# Mutating an antibody against a DUF4359 domain-containing protein

The antibody covered a mostly helical surface of a DUF4359 domain-containing protein from Pseudomonadota, where a polar stretch adjoins a run of largely hydrophobic side chains. Every structure and outcome described here was computed, and none was measured in a laboratory.

Target sequence: MKWIVLLLIIAGVAGYFTRPEEAVMREAANAVLSDPQSVSEGFESVATTLAGDRAYDNYYVAAKYNVTLDNQPVVTCWGAFTQVQCNRAADTRTGG

Starting antibody Fv: VH: QVQLQESGPGLVAPSQSLSITCTVSGFSLTSSYINWVRQPPGKGLEWLGMIASTGKTYYNSALKSRLSISKDNSKSQVFLKMNSLHTDDTARYYCARIDGYAMDYWGQGTTLTVSS VL: DIVLTQSPASLSASVGETVTITCRASGNIYNFLAWYQQKQGKSPQLLVYSAKYLADGVPSRFSGSGSGTQYSLKINSLQPEDFGSYYCQHYYGKPITFGGGTKLEIK

Co-folded model of the target and the binder:
């Protein structure tokens, strides 16, 4: 029992000090936006850099970085333990 | 056949106001972003501002106090107003659509001369 | 505001030559850079977006490159229709700004 509590404390401390900061997550999101996989994603990327919104949410041992356009998600990144993973949302404007 | 066409007064006296209309066709203003850009004679391009599909506006900070951008989605028109004109505002004024990576469709421009 | 500095301001070249125009940003623009061509008396036309991708219908003799604060437009084997002015433009946040332009003239 004491060993498990010690491991949880160590993991919590490590997570807190290795949580990616906003600048790191912003660079990861920008890399996704600046490398579109289709012409449609390119149109979305330009609009997003000009009129989009960005938010960094700190969950102490993890963080979320969200890029939205017109209240629709464009890129969502999660970061923990120095790692950042970003996903680009499907472009709903082509869903006609 | 995306098209944009600017129309304006041509000649205006200093201290007066400018109103330029951009009339668009081949696309909807509810799904596009329209920019205003000007070019003084023999000089480079200067971004003035943008109106988003939602109607939210963004302005060049140097000119913000004098600019107003608006639109009428049903008439397919975007409007640029500029107050307190100077002779330095003499330029060709363009509207341009952002659809894709940059301003990929431009109007032909309309010339404004500010002269007493 | 991010300032874009183009060089050279003007350039003379012959048909068939290869030229390079540079654009330096005052801060990181993360490849959010476009290149435009403007022929005299005409509206600008998009050439390159996202620093390196050609717009539809742009000949393959045009190419863009760069990252961070340093970007280039290269024109291989110049053609008569390539003479005019060239502008870089960033779109990383507001305000959008343009470079000062490069005038490309026939020798």

The prefixes H: and L: mark the heavy and light chains, and unprefixed residues belong to the target. Numbering is sequential along each chain.

Initially, the heavy chain lay against Phe43, Val46, Ala47, Leu50 and Ala51 and reached the loop around Pro36. The light chain met the stretch from Glu27 to Asp35, along with Val46, Thr49 and Leu50. This design served as the first running best.

## Trial 1: H:Asp104Glu

In predicted binding, H:Asp104Glu tied with the running best and was not kept. Neither acidic side chain made steady contact with the target, so the extra length probably mattered little.

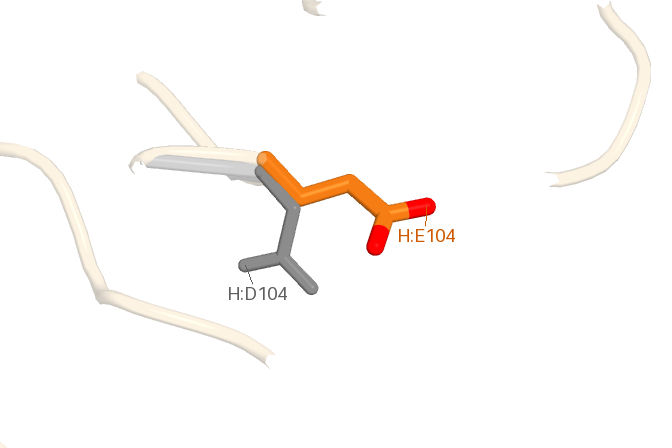
H:Asp104Glu, with the old side chain (gray) overlaid on the new (orange) and no target residue (blue in other close-ups) near enough to draw. These views use one predicted model apiece and draw its polar contacts as dashes; the text follows the consensus of the predictions, so the two can differ.

## Trial 2: H:Tyr58Leu, L:Ser50Arg and L:Tyr53Ile

The antibody carrying H:Tyr58Leu, L:Ser50Arg and L:Tyr53Ile was predicted to fall far short of the running best and was dropped. Previously, H:Tyr58 had rested on Ala51, L:Ser50 had grazed Ser34, and L:Tyr53 had hydrogen-bonded to Asp35. The variant could not be placed reliably on the target, and no single mutation could be blamed.

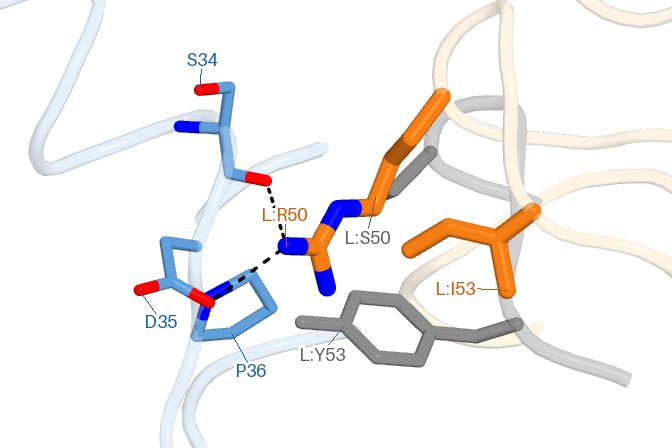
L:Ser50Arg and L:Tyr53Ile with Ser34, Asp35 and Pro36.

## Trial 3: H:Met50Leu

The H:Met50Leu variant was modelled to bind about as tightly as the running best, which stayed unchanged. Both side chains packed against the target's Leu50, suggesting that either hydrophobic residue could serve. Elsewhere, H:Tyr101 lost its hydrogen bond to the Ser38 backbone.

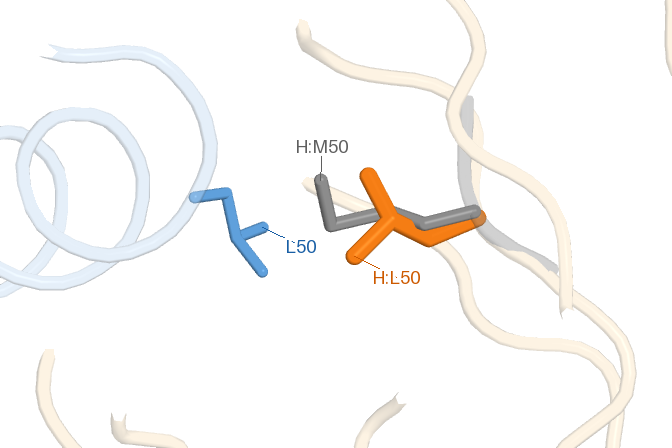
H:Met50Leu beside the target's Leu50, with the old binder overlaid on the new pose.

## Trial 4: H:Asp99Glu, L:Ser50His and L:Gly93Ser

Together, H:Asp99Glu, L:Ser50His and L:Gly93Ser badly hurt predicted binding and were discarded. H:Asp99 had lain against Phe43, L:Ser50 had brushed Ser34, and L:Gly93 had shared a backbone-to-backbone hydrogen bond with Thr49. No dependable structure of the new complex emerged to show what had changed.

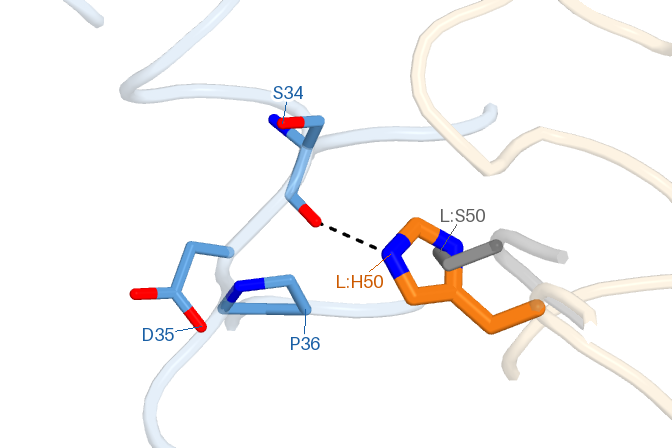
L:Ser50His with Ser34, Asp35 and Pro36.

## Trial 5: L:Tyr92Phe

With L:Tyr92Phe, computed affinity went down, so tyrosine stayed. The new ring packed against Asn30 and Thr49 but, lacking a hydroxyl, made no hydrogen bond to Asn30. That loss plausibly contributed, although other contacts shifted too: L:Tyr30 gained hydrogen bonds to Glu27 and Asn30, while H:Tyr101 let go of Ser38 and Gly42.

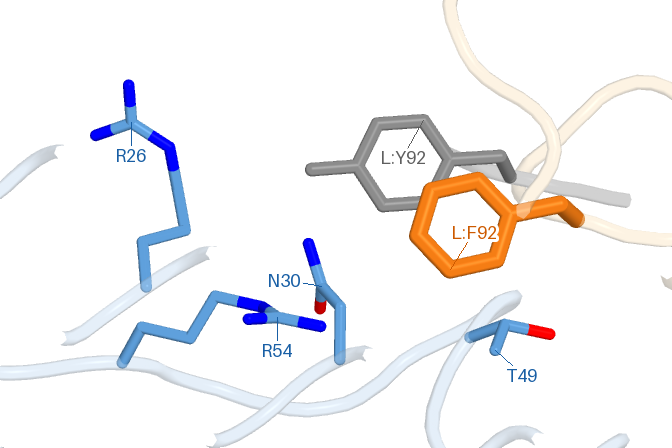
L:Tyr92Phe with Arg26, Asn30, Thr49 and Arg54.

## Trial 6: H:Ser53Thr

For H:Ser53Thr, binding was expected to hold roughly level, and serine was retained. Neither residue engaged the target steadily. H:Tyr101 again lost its contacts with Ser38 and Gly42, which suggested that they contributed little.

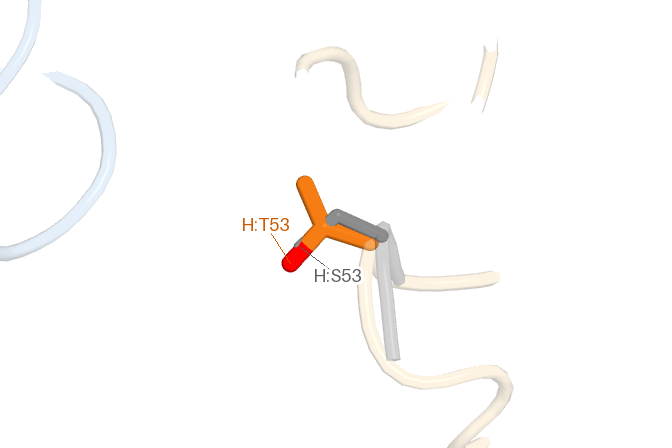
H:Ser53Thr, with the old binder overlaid on the new pose and no target residue within drawing range.

## Trial 7: L:Tyr53His

Set against the running best, L:Tyr53His came out about even in predicted binding and was not adopted. The hydrogen bond to Asp35 disappeared, while H:Met50 gained contact with Val46 and L:Tyr30 bonded to Arg26. Either the Asp35 bond was dispensable or these gains offset it.

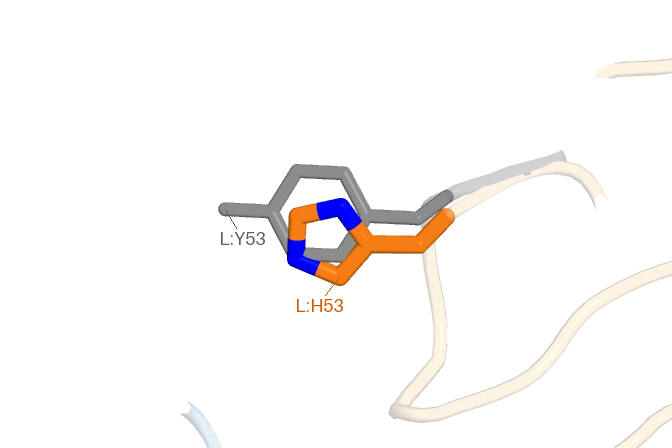
L:Tyr53His, with the old binder overlaid on the new pose and no target residue close enough to draw.

## Trial 8: H:Ala102Thr

The antibody carrying H:Ala102Thr outperformed the running best in predicted binding and replaced it. Neither alanine nor threonine at this CDR-H3 position touched the target steadily, and H:Tyr101 lost its Ser38 bond, so the contacts did not explain the gain. An effect on loop shape was one possibility.

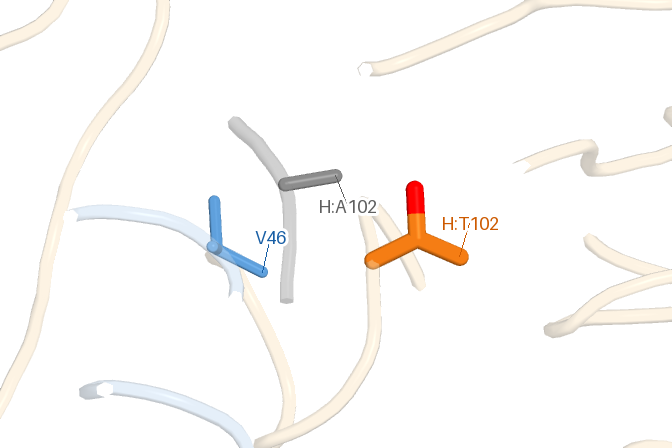
H:Ala102Thr with Val46.

## Trial 9: L:Phe32Leu

The L:Phe32Leu variant was predicted to bind far less tightly than the running best and was rejected. In CDR-L1, the phenylalanine ring had spanned Asn30, Leu33, Ser34 and Thr49. With leucine, the antibody's placement became uncertain, perhaps because a smaller, branched side chain could not replace that broad, flat surface.

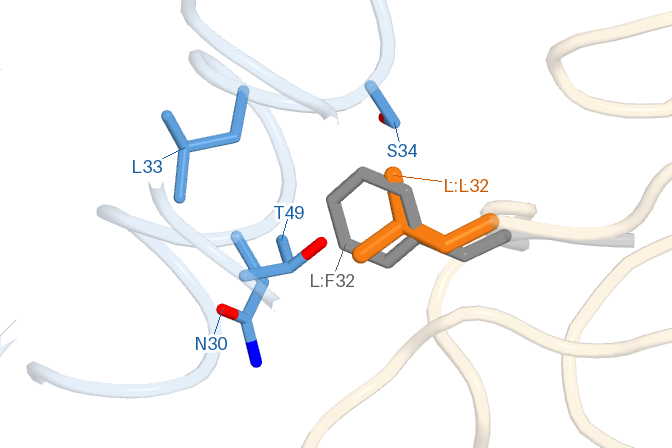
L:Phe32Leu with Asn30, Leu33, Ser34 and Thr49.

## Trial 10: L:Tyr30Trp, L:Ser50His and L:Tyr91Gln

Combining L:Tyr30Trp, L:Ser50His and L:Tyr91Gln helped predicted binding, and all three were carried forward. L:Tyr30 had covered Arg26, Glu27 and Asn30, whereas the larger tryptophan stretched along Glu27, Asn30, Ala31 and Ser34. L:His50 kept a hydrogen bond to the Ser34 backbone that serine had made in the running best, and added packing there. L:Gln91 preserved tyrosine's Val46 contact and backbone hydrogen bond to Thr49.

L:Phe32 also reached Ser45 and Val46, while the heavy chain lost contacts, including a salt bridge from H:Lys56 to Asp70. Broader light-chain packing may have outweighed those losses, but this trial could not apportion the credit.

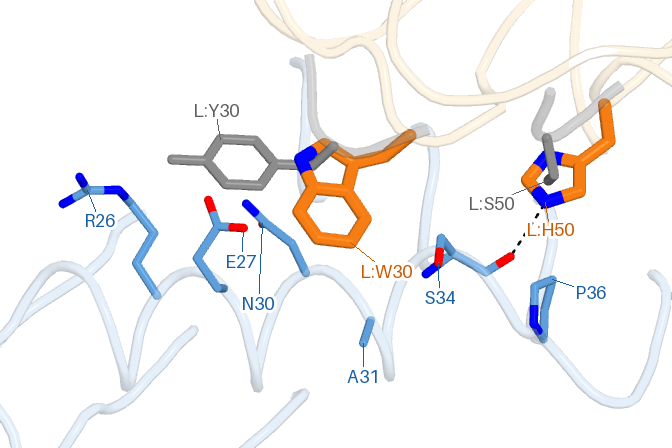
L:Tyr30Trp and L:Ser50His with Arg26, Glu27, Asn30, Ala31, Ser34 and Pro36.

## Trial 11: L:Lys94Arg

With L:Lys94Arg, computed affinity went up, and the variant became the running best. Both residues at this CDR-L3 position packed against the target's Leu50 and hydrogen-bonded to its backbone. Arginine's flat guanidinium group may have suited that bond better, but the unchanged contacts offered no explanation.

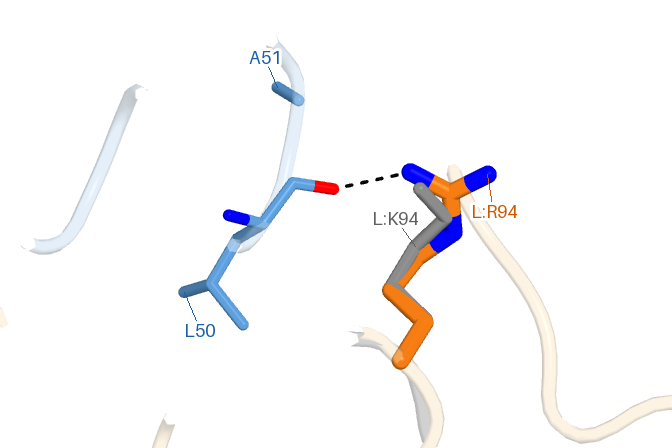
L:Lys94Arg with the target's Leu50 and Ala51.

## Trial 12: L:Gln91Tyr

For the reversion L:Gln91Tyr, binding was expected to fall, so glutamine remained. Both residues touched Val46 and bonded to Thr49 through their backbone, though H:Tyr101 lost contact with Pro36. This isolated a preference for glutamine that the local contacts did not account for.

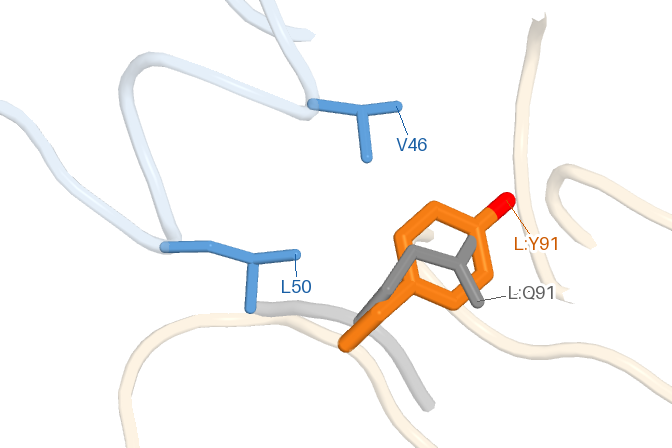
L:Gln91Tyr with the target's Val46 and Leu50.

## Trial 13: L:His50Leu

Between L:His50Leu and the running best, a large predicted advantage went to the running best, which was kept. Histidine had packed against Ser34 and bonded to its backbone, whereas leucine only skimmed Pro36 and Val46. Leucine's side chain cannot form hydrogen bonds, which probably made it a poor partner for that backbone.

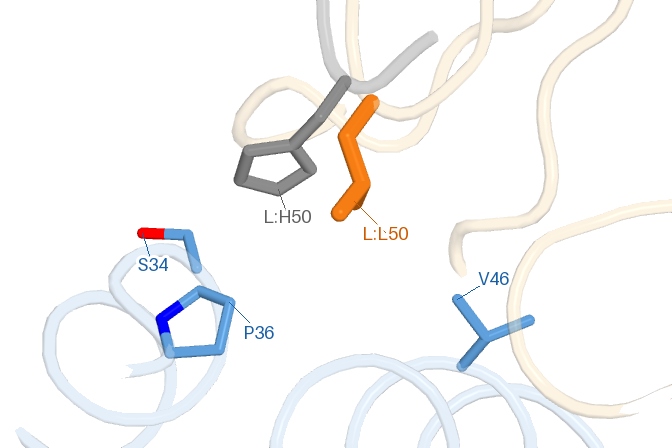
L:His50Leu with Ser34, Pro36 and Val46.

## Trial 14: H:Tyr33Leu, H:Asp99His and L:Gly93Ile

The antibody bearing H:Tyr33Leu, H:Asp99His and L:Gly93Ile greatly underperformed the running best in modelled binding and was set aside. H:Leu33 still met Phe43 and Ala47, and H:His99, like the aspartate, made only glancing contact. L:Ile93 lost glycine's backbone bond to Thr49, although L:Tyr92 gained one. Glycine permits backbone shapes that isoleucine resists, making that mutation a plausible but unproven cause.

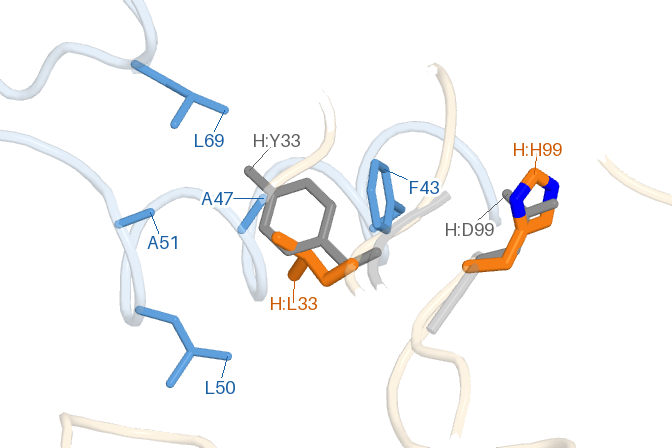
H:Tyr33Leu and H:Asp99His with the target's Phe43, Ala47, Leu50, Ala51 and Leu69.

## Trial 15: H:Thr102Ile

The H:Thr102Ile variant was computed to bind much less tightly than the running best, so threonine stayed. Neither residue contacted the target steadily, yet H:Tyr33 and H:Ile98 lost their packing against Phe43, as did L:Arg94 against the target's Leu50. Threonine's intermediate size or its hydroxyl may have supported CDR-H3 better than either alanine or isoleucine.

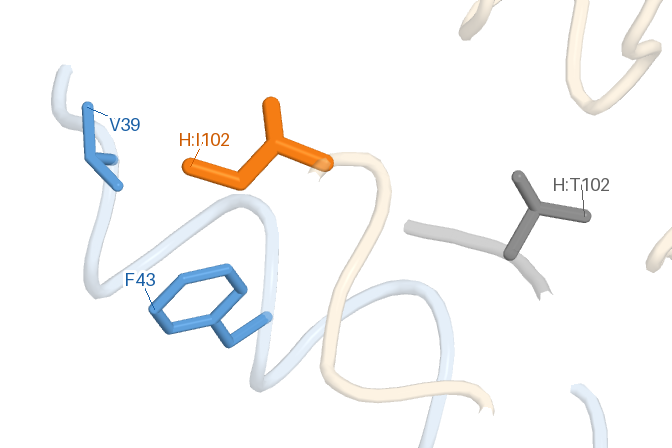
H:Thr102Ile with Val39 and Phe43, the old binder overlaid on the new pose.

## Trial 16: H:Gly100Ser, L:Trp30Tyr and L:Gly93Ser

Introducing H:Gly100Ser, L:Trp30Tyr and L:Gly93Ser severely hurt predicted binding, and none was kept. H:Ser100 formed a backbone bond with Phe43, which glycine had only brushed. However, L:Tyr30 retained just Asn30 from tryptophan's footprint, and L:Ser93 lost the backbone bond to Thr49. Either loss could have contributed.

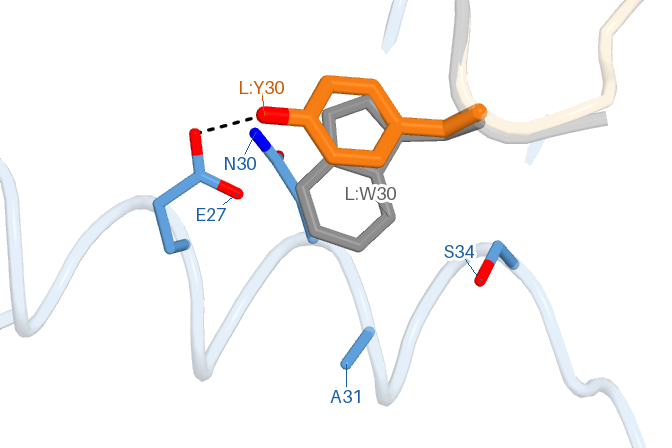
L:Trp30Tyr with Glu27, Asn30, Ala31 and Ser34.

## Trial 17: H:Ser31Tyr, L:Trp30Phe and L:His50Ser

For H:Ser31Tyr, L:Trp30Phe and L:His50Ser, binding was expected to fall steeply, and the running best stood. H:Tyr31, like serine, scarcely reached Phe43. L:Phe30 kept Glu27 and Asn30 but gave up Ala31 and Ser34, while L:Ser50 made no lasting contact. A weaker hold around Ser34 was a likely explanation.

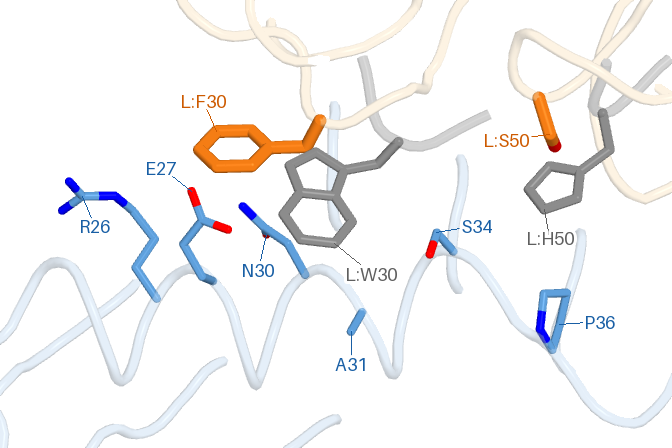
L:Trp30Phe and L:His50Ser with Arg26, Glu27, Asn30, Ala31, Ser34 and Pro36.

## The final design

The overall best came from trial 11 and carried H:Ala102Thr, L:Tyr30Trp, L:Ser50His, L:Tyr91Gln and L:Lys94Arg. It was predicted to bind far better than the starting antibody, with a confidently modelled interface.

Final sequence: VH: QVQLQESGPGLVAPSQSLSITCTVSGFSLTSSYINWVRQPPGKGLEWLGMIASTGKTYYNSALKSRLSISKDNSKSQVFLKMNSLHTDDTARYYCARIDGYTMDYWGQGTTLTVSS VL: DIVLTQSPASLSASVGETVTITCRASGNIWNFLAWYQQKQGKSPQLLVYHAKYLADGVPSRFSGSGSGTQYSLKINSLQPEDFGSYYCQHQYGRPITFGGGTKLEIK

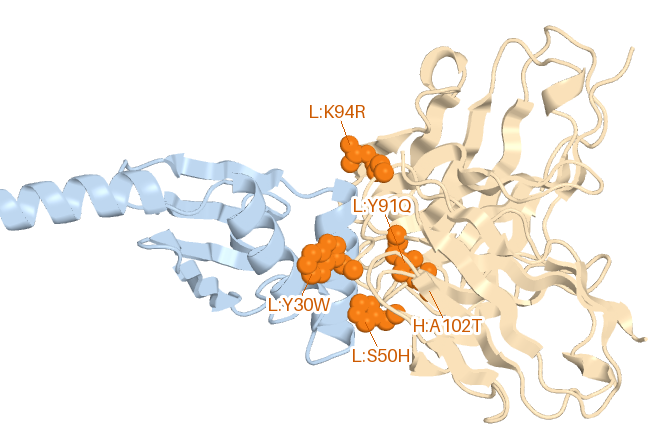
The final complex, with the target pale blue, the antibody pale orange and the mutated side chains as orange spheres.

## What this target wants from a binder

Along the helix from Glu27 to Ser34, the predictions favored broad rings and well-placed hydrogen bonds: L:Phe32 for packing, L:Tyr92 for bonding to Asn30, and L:His50 for both roles at Ser34. L:Trp30 covered more of this helix than smaller rings did, although it was never tested alone.

From Phe43 to Ala51, the favored design packed H:Tyr33, H:Ile98, H:Met50, H:Tyr58 and L:Ile96 against hydrophobic side chains, and leucine could stand in for the methionine when tried. Single mutations also favored glutamine over tyrosine at L:91, arginine over lysine at L:94, and threonine at H:102 despite its lack of steady contact.

The predictions argued against leucine at L:32 or L:50, phenylalanine at L:92 and isoleucine at H:102. They also supported keeping L:Gly93 and its backbone bond to Thr49: every variant that replaced it fared far worse, though each carried other mutations too.